Sequence edits to a 64-residue minibinder against a DUF600 family protein

The target was a DUF600 family protein from Alphaproteobacteria; the sequence used may be one domain of it.

Target sequence: MTFDKVRADALIVEIGRMIAADPSYVSRDWIGAALVIEVAPRRRMYGFVYLADGDWEAETPGDFEIIEKAETLSDIMAVEDKRWTRCLVQLTQPGPELKIQFDYGSEDWNVSPSNHVEMVDKLRP

The site combined several surfaces. Target Arg42 to Gly47 supplied a strand with three arginines, and Ala58 to Gly62 lay beside it. A helix presented Phe64 and Ile67 along with two acids, Glu68 and Glu71. The loop from Asn110 to Ser114 led into a second helix carrying His116 and Val117.

Starting binder: EVKITIEDKDNNEVTVSLKGLDDNGEAEVDITVKGKDDKTVIVKVKIKLKDDKVYFALVFKTLK

Folding the sequences together gives this model.
Amino acid sequence: MTFDKVRADALIVEIGRMIAADPSYVSRDWIGAALVIEVAPRRRMYGFVYLADGDWEAETPGDFEIIEKAETLSDIMAVEDKRWTRCLVQLTQPGPELKIQFDYGSEDWNVSPSNHVEMVDKLRP
Amino acid sequence: EVKITIEDKDNNEVTVSLKGLDDNGEAEVDITVKGKDDKTVIVKVKIKLKDDKVYFALVFKTLK
């Protein structure tokens, strides 16, 4: 059984465009961005922007519709009760170029007050 | 009241009372916790309530 790849690809592109266009990002001289979007069990995101001078900042979009779009994407991609619960969207300039990865329940992208700085390099595009 | 998970590794939840949502159903709360090496971490939580669903954005900042 398969999912509607055309619809999924279109939604992935839309999510990337929404992130890149968010005021939190357009106000920055970013060369990279990473956003982890969780759609279950809770609707949550965290992320970073990577600046042209080599520095970074913790940042997320202000638009929660991005999480709603990710929920829809997860539903579209669900096959035989297998669905991902988190995705990692990475953007790199110029372009920007978009990469997306999906997590079906691992701990790879867990975040905490103790590890958040470690996640900066781990998620760097 | 809204439960927020800020420590995935331990599945710890912090209960946050919404003080008031703005006209768009949004609020922002800063939560102060201890992080690595006993450093203070402020977790800025952006919250939106829409269609009986709660959405979160987490921004972590380490202080001295």
């Amino acid at each position: 059984m398969t999912f509607d790849k055309v619809r999924a690809d279109a939604l992935i592109v839309e999510i990337g465009r929404m992130i890149a266009a968010d005021p939190s990002y357009v106000s920055r001289d970013w060369i990279g961005a990473a956003l982890v979007i969780e759609v279950a069990p809770r609707r949550r995101m965290y992320g970073f922007v990577y600046l042209a001078d080599g520095d970074w900042e913790a940042e997320t979009p202000g638009d929660f519709e991005i999480i709603e779009k990710a929920e829809t994407l997860s539903d579209i991609m669900a096959v035989e009760d297998k669905r991902w619960t988190r995705c990692l969207v990475q953007l790199t300039q110029p372009g920007p170029e978009l990469k997306i990865q999906f997590d079906y329940g691992s701990e790879d992208w867990n975040v905490s007050p103790s590890n958040h700085v470690e996640m900066v390099d781990k998620l760097r595009p | 009241e809204v439960k927020i998970t800020i420590e995935d590794k331990d599945n710890n939840e912090v209960t946050v009372s919404l003080k008031g949502l703005d006209d768009n159903g949004e609020a922002e709360v800063d939560i102060t916790v201890k992080g690595k090496d006993d450093k203070t971490v402020i977790v800025k939580v952006k919250i939106k309530l829409k269609d009986d669903k709660v959405y979160f954005a987490l921004v972590f900042k380490t202080l001295k």

In the starting model, binder strand 5 ran along the target strand, with backbone hydrogen bonds from Phe56 and Leu58 to target Arg43 and Met45. Binder Tyr55 covered target Phe64 and Ile67, and binder Phe60 covered Val111 to Pro113 and His116. Structures and outcomes alike were computed, not measured, so every ranking below is a prediction. Each variant was compared with the running best, the best design up to that point.

1. The first variant combined Glu7 to Leu, Val54 to Asp and Val59 to Lys. Glu7, on strand 1, had packed against target Ser112 and Pro113; on strand 5, Val54 had only grazed Arg43 and Val59 had lain on Ala58. With these edits in the binder, predicted affinity for the target rose, and they were carried forward. Lys59 kept Ala58 and gained a salt bridge to target Glu59, while the backbone at Asp54 hydrogen-bonded to Arg43. Leu7 made only slight contact with Arg42 and Arg44. The new opposite-charge pair at Lys59 probably helped.

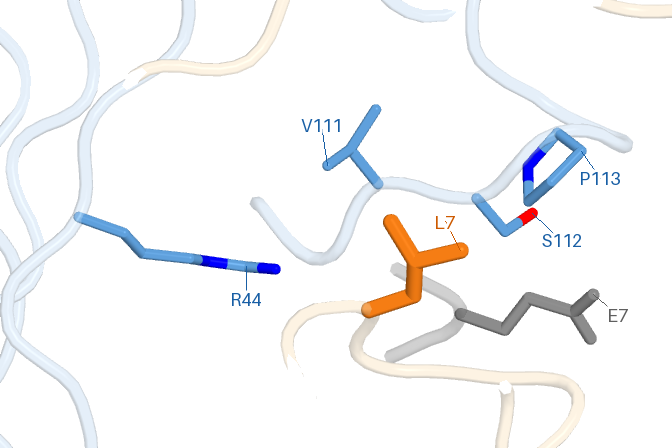
Close-up of Glu7 to Leu, with the old side chain gray, the new one orange and target residues Arg44, Val111, Ser112 and Pro113 blue. The close-ups each come from a single predicted structure, whose polar contacts are dashed; the text goes by what most predictions agree on, which may be fewer bonds.

2. The next variant joined Lys46 to Ser, Lys48 to Ile and Lys59 to Arg. On strand 4, Lys46 and Lys48 had both lain against target Phe64, and the Lys46 side chain had also hydrogen-bonded to the backbone of Gly62. Lys59 had paired with Glu59. For this set, the direction of predicted binding was downward, and steeply; the running best stood. Ser46 had no lasting target contact, whereas Ile48 still met Phe64 and Arg59 still paired with Glu59. Serine was probably too short to replace Lys46.

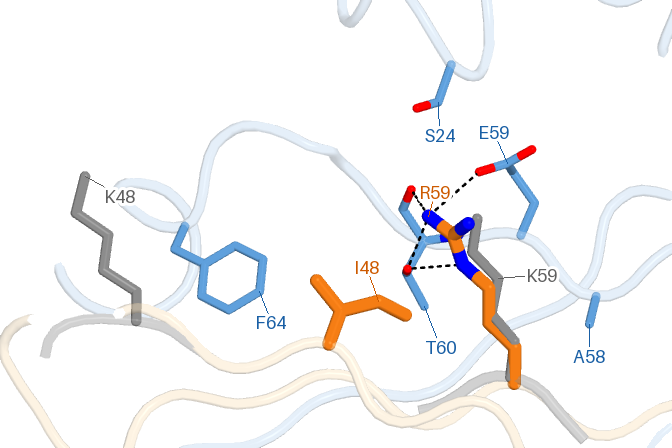
Close-up of Lys59 to Arg and Lys48 to Ile, with target residues including Ala58, Glu59, Thr60 and Phe64.

3. This variant carried Thr5 to Val, Val33 to Met and Phe56 to Ile. Thr5 had lightly touched target Arg42, Val33 had met Pro113, and Phe56 had packed on Arg44 while its backbone paired with Arg43 and Met45. Following these edits, the modelled complex was more stable, and the new design became the running best. Val5 packed on Arg42, with its backbone bonded to Arg44. Met33 and Ile56 kept the earlier contacts, and Glu13 gained a salt bridge to Arg42. That added charge pairing may have contributed.

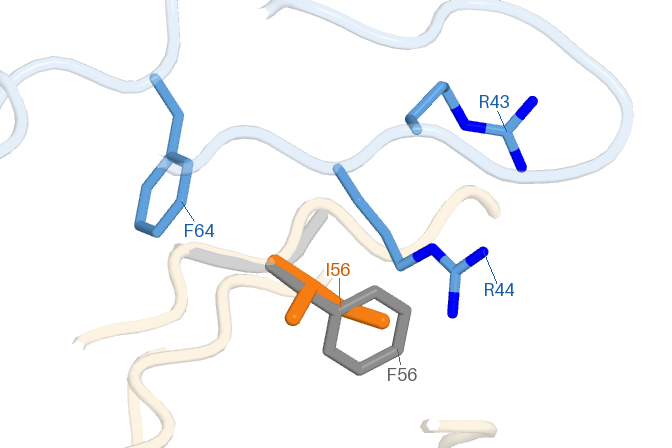
Close-up of Phe56 to Ile, with target residues Arg43, Arg44 and Phe64.

4. Here Met33 to Ile, Tyr55 to Phe and Leu58 to Met were combined. Met33 had touched target Pro113, Tyr55 had spanned Arg43, Phe64, Ile67 and Glu68, and Leu58 had paired through its backbone with Met45. With these edits in place, predicted affinity for the target fell, and none was kept. The listed contacts all survived, and Met58 added packing on Arg44. The contacts therefore did not explain the decline.

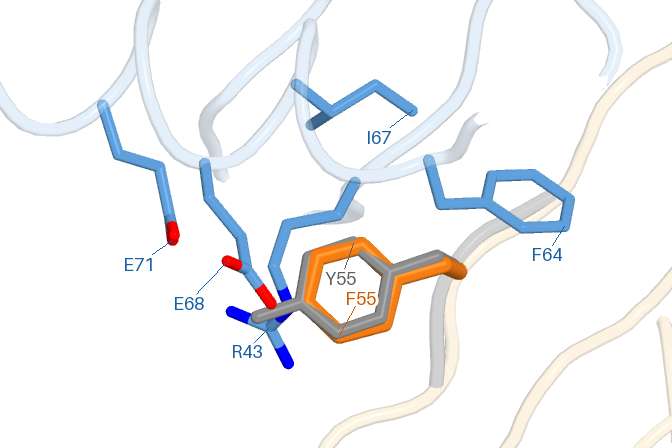
Close-up of Tyr55 to Phe, with target residues Arg43, Phe64, Ile67, Glu68 and Glu71.

5. The edits were Val5 to Tyr, Lys59 to Val and Phe60 to Pro. Val5 had lain on target Arg42, Lys59 had paired with Glu59, and Phe60 had covered Val111, Ser112, Pro113 and His116. Predicted binding moved downward, and the running best was unchanged. Tyr5 preserved its predecessor's contacts, but Val59 kept only Ala58 and Pro60 only His116. Loss of the Lys59 charge and of the broad Phe60 ring are both plausible causes.

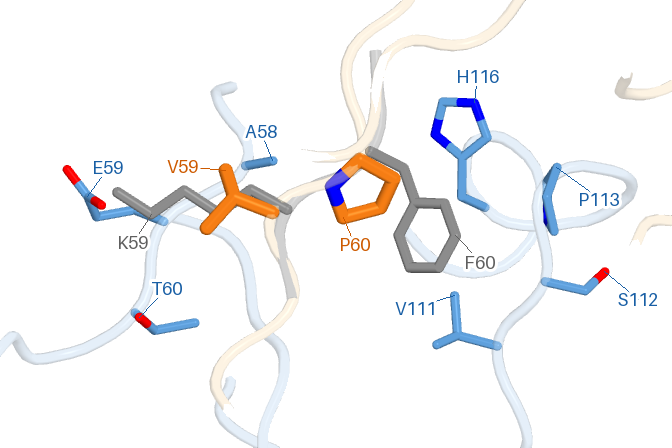
Close-up of Phe60 to Pro and Lys59 to Val, with target residues including Glu59, Val111, Pro113 and His116.

6. Leu7 to Thr, Val41 to Gln and Thr62 to Gln were made together. Leu7 had brushed the target loop from Asn110 to Pro113, Val41 had packed on Pro113, and Thr62 had hydrogen-bonded to His116. Following these edits, the complex was predicted to be far less stable, so the design was set aside. Gln41 gained a hydrogen bond to His116, but Gln62 lost the one made by Thr62, and the salt bridge from binder Glu13 to Arg42 disappeared. The lost charge pair may have mattered.

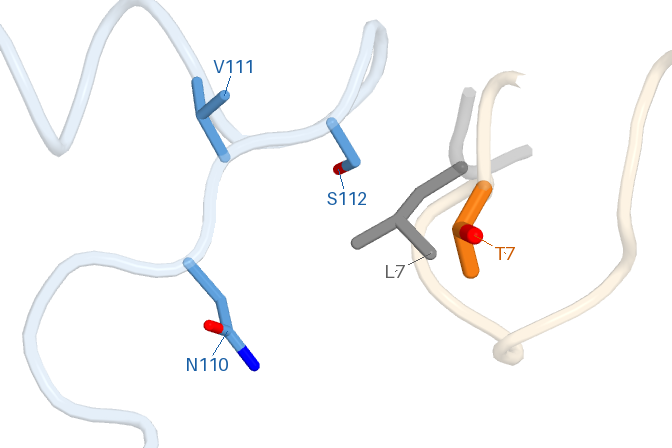
Close-up of Leu7 to Thr, with target residues Asn110, Val111 and Ser112.

7. This variant held Glu13 to Trp, Lys50 to Ser and Ala57 to Tyr. Glu13 had paired with target Arg42 and Lys50 with Glu68, while Ala57 had sat against Met45, Thr60 and Phe64. When these edits went into the binder, predicted affinity for the target fell sharply, and the previous design remained in place. The model gave no placement firm enough to read new contacts. Two of the edits removed charges that had faced opposite charges, a likely part of the problem.

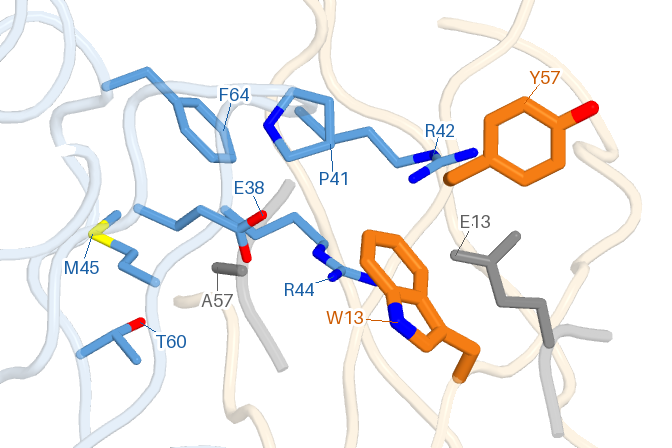
Close-up of Ala57 to Tyr and Glu13 to Trp, laid onto the earlier design's pose, with target residues including Arg42, Met45, Thr60 and Phe64.

8. Lys48 to Arg, Phe60 to Leu and Lys61 to Thr came next. Lys48 had packed on target Phe64, Phe60 had covered Val111 to Pro113 and His116, and Lys61 had lightly touched His116. For this set, predicted binding showed essentially no change in either direction, and the edits were not adopted. Arg48 still met Phe64. Leu60 kept Ser112, Pro113 and His116, lost Val111 and gained a backbone hydrogen bond to His116. Leucine probably served because it is also greasy and fairly large.

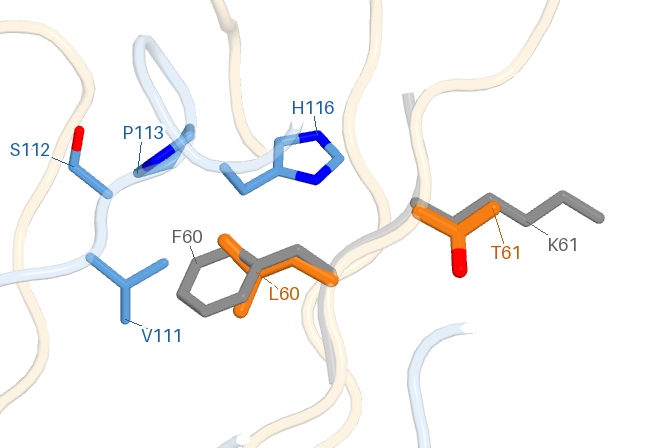
Close-up of Phe60 to Leu and Lys61 to Thr, with target residues Val111, Ser112, Pro113 and His116.

9. The edits were Ile6 to Arg, Lys53 to Tyr and Phe60 to Tyr. Ile6 had grazed target Arg44, Lys53 had packed on Arg43 and paired with Glu71, and Phe60 had covered the Val111 to Pro113 stretch and His116. Following them, the modelled complex was much less stable, and the running best stood. The binder shifted on the target: Tyr60 kept only His116, and Val5 lost both its contacts. Tyr53 still met Arg43 but could not replace the charge facing Glu71, which may have contributed.

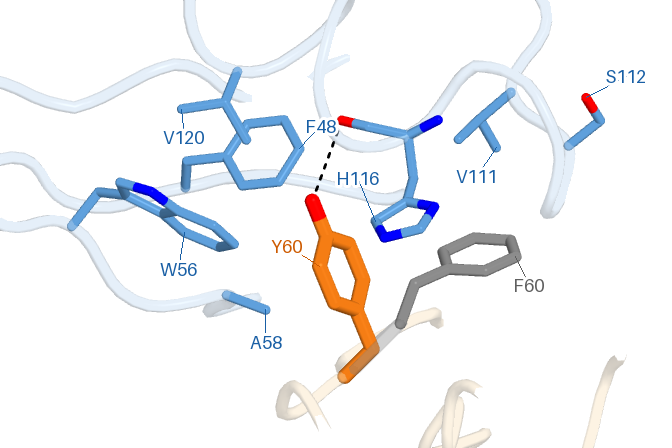
Close-up of Phe60 to Tyr, with target residues including Ala58, Val111, Ser112 and His116.

10. This variant paired Ile47 to Leu with Lys59 to Gly and Thr62 to Glu. Ile47 had only skimmed target Phe64, Lys59 had bridged to Glu59, and Thr62 had hydrogen-bonded to His116. With the three edits in the binder, predicted affinity for the target dropped by a large margin, and they were discarded. No new contacts could be assigned with confidence. Glycine has no side chain to offer Glu59, a probable contributor.

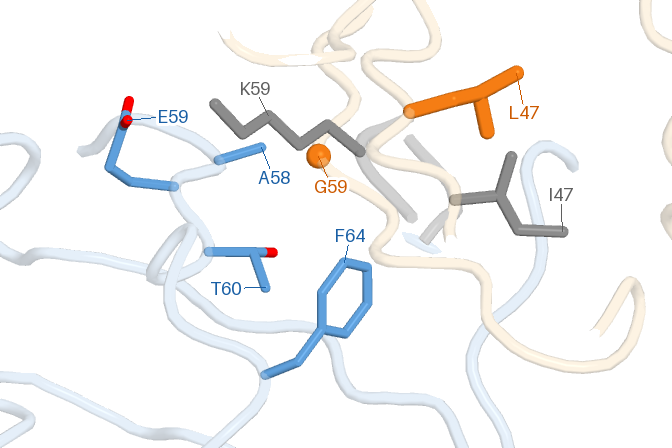
Close-up of Lys59 to Gly and Ile47 to Leu, with target residues Ala58, Glu59, Thr60 and Phe64.

11. Val5 to Tyr, Tyr55 to Phe and Phe60 to Lys were combined. Val5 had packed on target Arg42, Tyr55 had covered Arg43, Phe64, Ile67 and Glu68, and Phe60 had filled the area around Pro113 and His116. The predicted direction for binding was strongly downward, and the running best was retained. The modelled placement was too uncertain to give contacts. A charged lysine in place of the Phe60 ring was the likeliest liability.

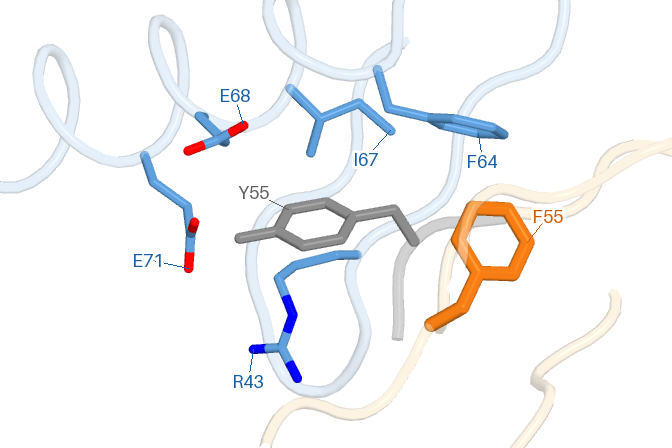
Close-up of Tyr55 to Phe, laid onto the earlier design's pose, with target residues Arg43, Phe64, Ile67, Glu68 and Glu71.

12. Val41 to Leu, Ile47 to Leu and Phe60 to Met were tested as a set. Val41 had packed on target Pro113, Ile47 had brushed Phe64, and Phe60 had covered Val111 to Pro113 and His116. Following these edits, the complex was predicted to be far less stable, and the design was not kept. Leu41 gained His116, and Met60 lost only Val111. Elsewhere, Val5 lost Arg42 and Arg44, and Lys53 came close to the like-charged Arg43. That repulsion may have added to the loss.

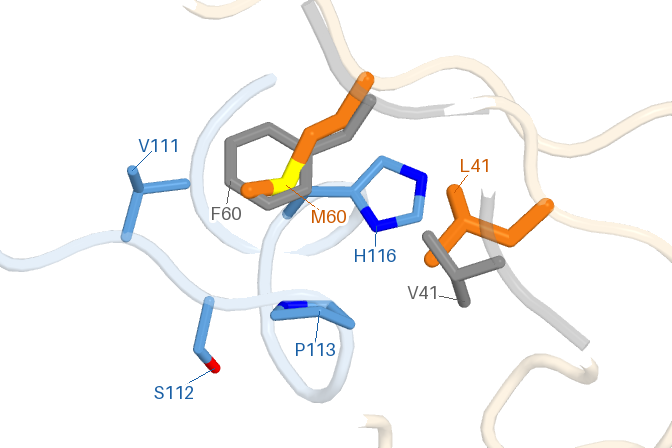
Close-up of Phe60 to Met and Val41 to Leu, with target residues Val111, Ser112, Pro113 and His116.

13. The variant contained Ile6 to Asp, Lys44 to Thr and Phe60 to Lys. Ile6 had barely met target Arg44, Lys44 had made no lasting contact, and Phe60 had again covered Val111 to Pro113 and His116. When these edits were introduced, predicted affinity for the target fell steeply, leaving the running best as it was. The pose could not be trusted for contacts. As before, exchanging a greasy ring for a charge at position 60 was a plausible cause.

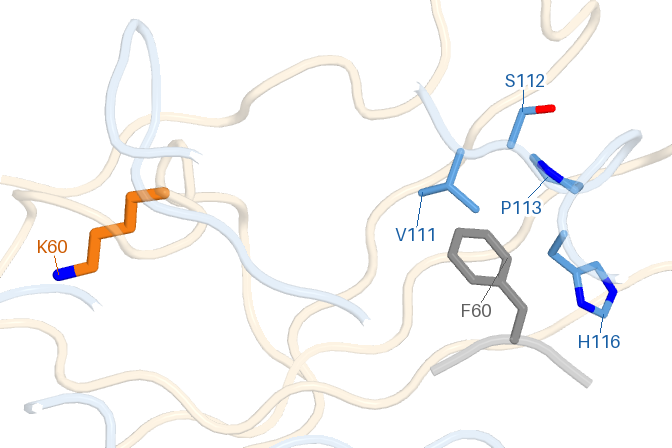
Close-up of Phe60 to Lys, laid onto the earlier design's pose, with target residues Val111, Ser112, Pro113 and His116.

14. Asp8 to Val, Lys53 to Asp and Ile56 to Tyr were introduced together. Asp8 had touched target Ser112 and Pro113 lightly, Lys53 had paired with Glu71, and Ile56 had packed on Arg44 with backbone bonds to Arg43 and Met45. Predicted binding went downward by a wide margin, and the edits were dropped. Tyr56 kept the backbone bonds and added Arg42, but Asp53 had no lasting contact. Its negative charge would repel Glu71, a probable factor.

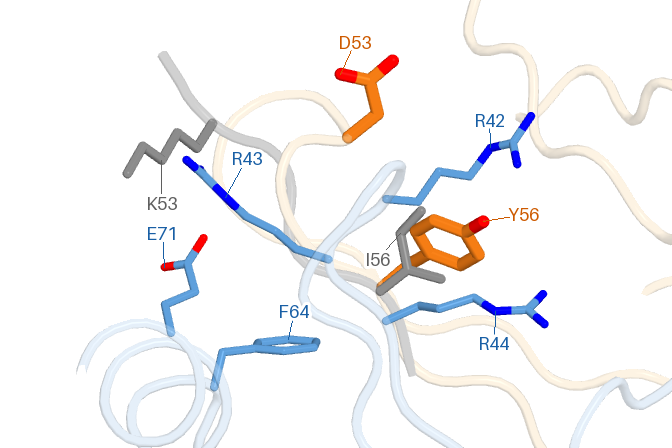
Close-up of Ile56 to Tyr and Lys53 to Asp, with target residues Arg42, Arg43, Arg44, Phe64 and Glu71.

15. This variant carried Gly35 to Asp, Ile42 to Val and Asp52 to Gly. Gly35, on strand 3, had only skimmed target Pro113 and Ser114; Ile42 and Asp52 had no lasting target contacts. Following these edits, the modelled complex was more stable, and all three were carried forward. Asp35 packed on Pro113 and Ser114, Leu7 packed on Ser112, and the Lys36 backbone hydrogen-bonded to Ser114. Giving position 35 a side chain probably helped fill this edge.

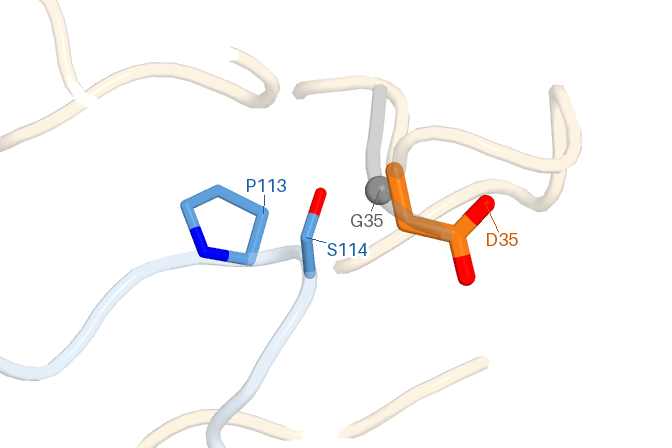
Close-up of Gly35 to Asp, with target residues Pro113 and Ser114.

16. Ser17 to Pro, Val29 to Ile and Ile47 to Val followed. Ser17 and Val29 had no lasting target contact, and Ile47 had only brushed target Phe64. With these edits in the binder, predicted affinity for the target rose, and the design became the running best. Val47 still brushed Phe64, and the other two positions remained away from the target. The contacts offered no explanation for the gain.

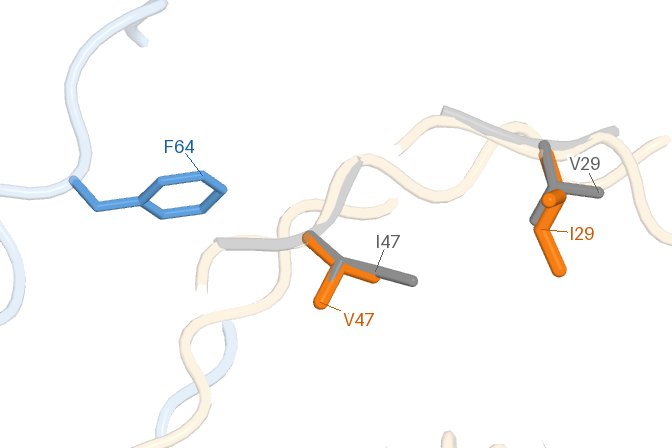
Close-up of Ile47 to Val and Val29 to Ile, with target residue Phe64.

17. The edits were Glu13 to Tyr, Phe60 to Gln and Thr62 to Lys. Glu13 had bridged to target Arg42, Phe60 had covered Val111 to Pro113 and His116, and Thr62 had hydrogen-bonded to His116. For this set, the predicted direction of binding was sharply downward, and the running best was kept. The binder shifted, leaving Gln60 on Ala58 and Tyr13 and Lys62 without lasting contacts. Polar glutamine was probably a poor substitute for the Phe60 ring.

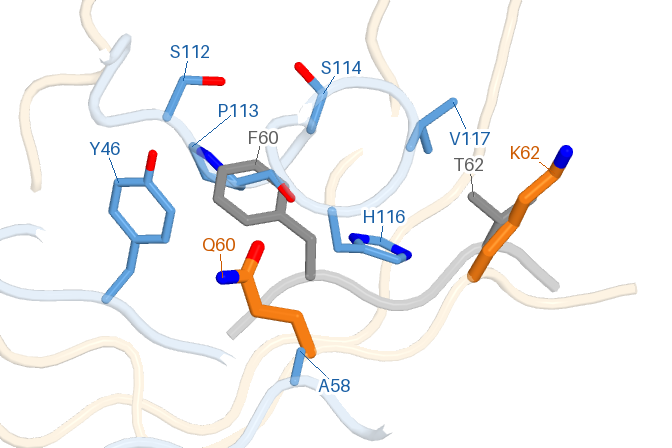
Close-up of Phe60 to Gln and Thr62 to Lys, with target residues including Ala58, Ser112, Pro113 and His116.

18. Val47 to Phe, Lys53 to Gln and Leu58 to Ile were joined. Val47 had skimmed target Phe64, Lys53 had packed on Arg43 and paired with Glu71, and Leu58 had bonded through its backbone to Met45. Following these edits, the complex was predicted to be less stable, and they were not carried forward. Ile58 kept its backbone bonds, but Phe47 and Gln53 had no lasting contacts. Neutral glutamine could not replace the salt bridge to Glu71, which may account for some of the loss.

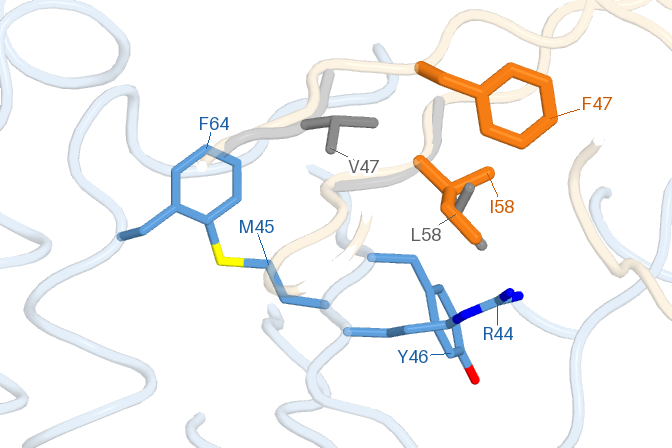
Close-up of Leu58 to Ile and Val47 to Phe, with target residues Arg44, Met45, Tyr46 and Phe64.

19. This variant combined Glu13 to Asp, Asp35 to Met and Phe60 to Tyr. Glu13 had bridged to target Arg42, Asp35 had packed on Pro113 and Ser114, and Phe60 had covered Val111 to Pro113 and His116. When the edits were put into the binder, predicted affinity for the target fell, and the running best stood. Met35 and Tyr60 retained their predecessors' contacts, but Asp13 lost Arg42. Aspartate is shorter than glutamate, which may explain that lost pairing.

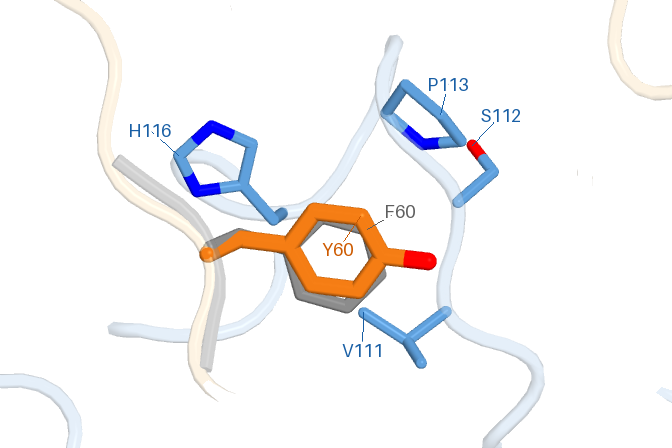
Close-up of Phe60 to Tyr, with target residues Val111, Ser112, Pro113 and His116.

The best design overall was therefore the one reached in variant 16, which was predicted to be far better than the starting binder.

Final design: EVKIVILDKDNNEVTVPLKGLDDNGEAEIDITMKDKDDKTVVVKVKVKLKDGKDYIALKFKTLK

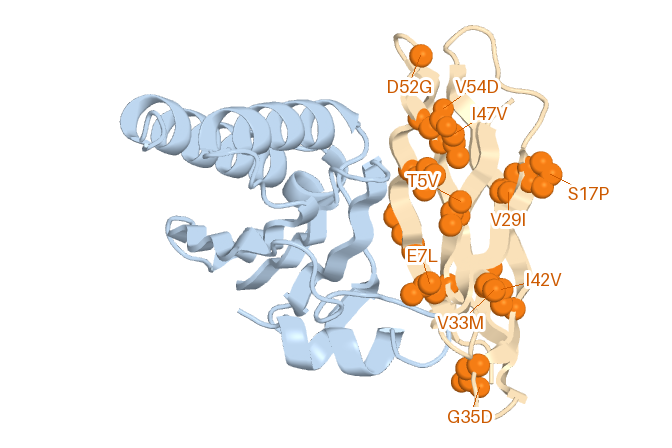
The whole final complex, with the target pale blue, the binder pale orange and the side chains that differ from the start shown as orange spheres.

What this target wants from a binder

The predictions favor a strand 5 that pairs with the target strand through the backbone at positions 56 and 58, with Ile56 and Leu58 in the best design. Around it, they favor lysines facing acids: Lys50 toward target Glu68, Lys53 toward Glu71 and Lys59 toward Glu59. Every variant that replaced one of these lysines ranked lower, although other edits were always present. Lys59 to Arg kept its salt bridge and still came with a large loss, so charge alone may not suffice. Glu13 suits target Arg42, and its replacements, including the shorter Asp, all accompanied declines.

Position 60 calls for a large, greasy side chain against target Val111, Pro113 and His116. Phe was best, and Leu was tolerated in its set. Lys, Gln and Pro came with losses; so did Met and Tyr, even where most contacts survived, so their effect is less certain. Tyr55 is best left on target Phe64 and Ile67, since both variants with Phe there declined, though neither isolated the edit. Lys46 is worth keeping for its reach to Phe64 and Gly62, and Thr62 for its hydrogen bond to His116.

At the Asn110 to Ser114 loop, the predictions favor Leu7, Met33, Asp35 and Val41. The edits to avoid are those that strip charge from the lysines facing acids, put charge at position 60, or add bulk at Ala57, the last resting on a single combined variant. Gains also came with edits away from the target, so contacts alone do not capture everything the predictions reward.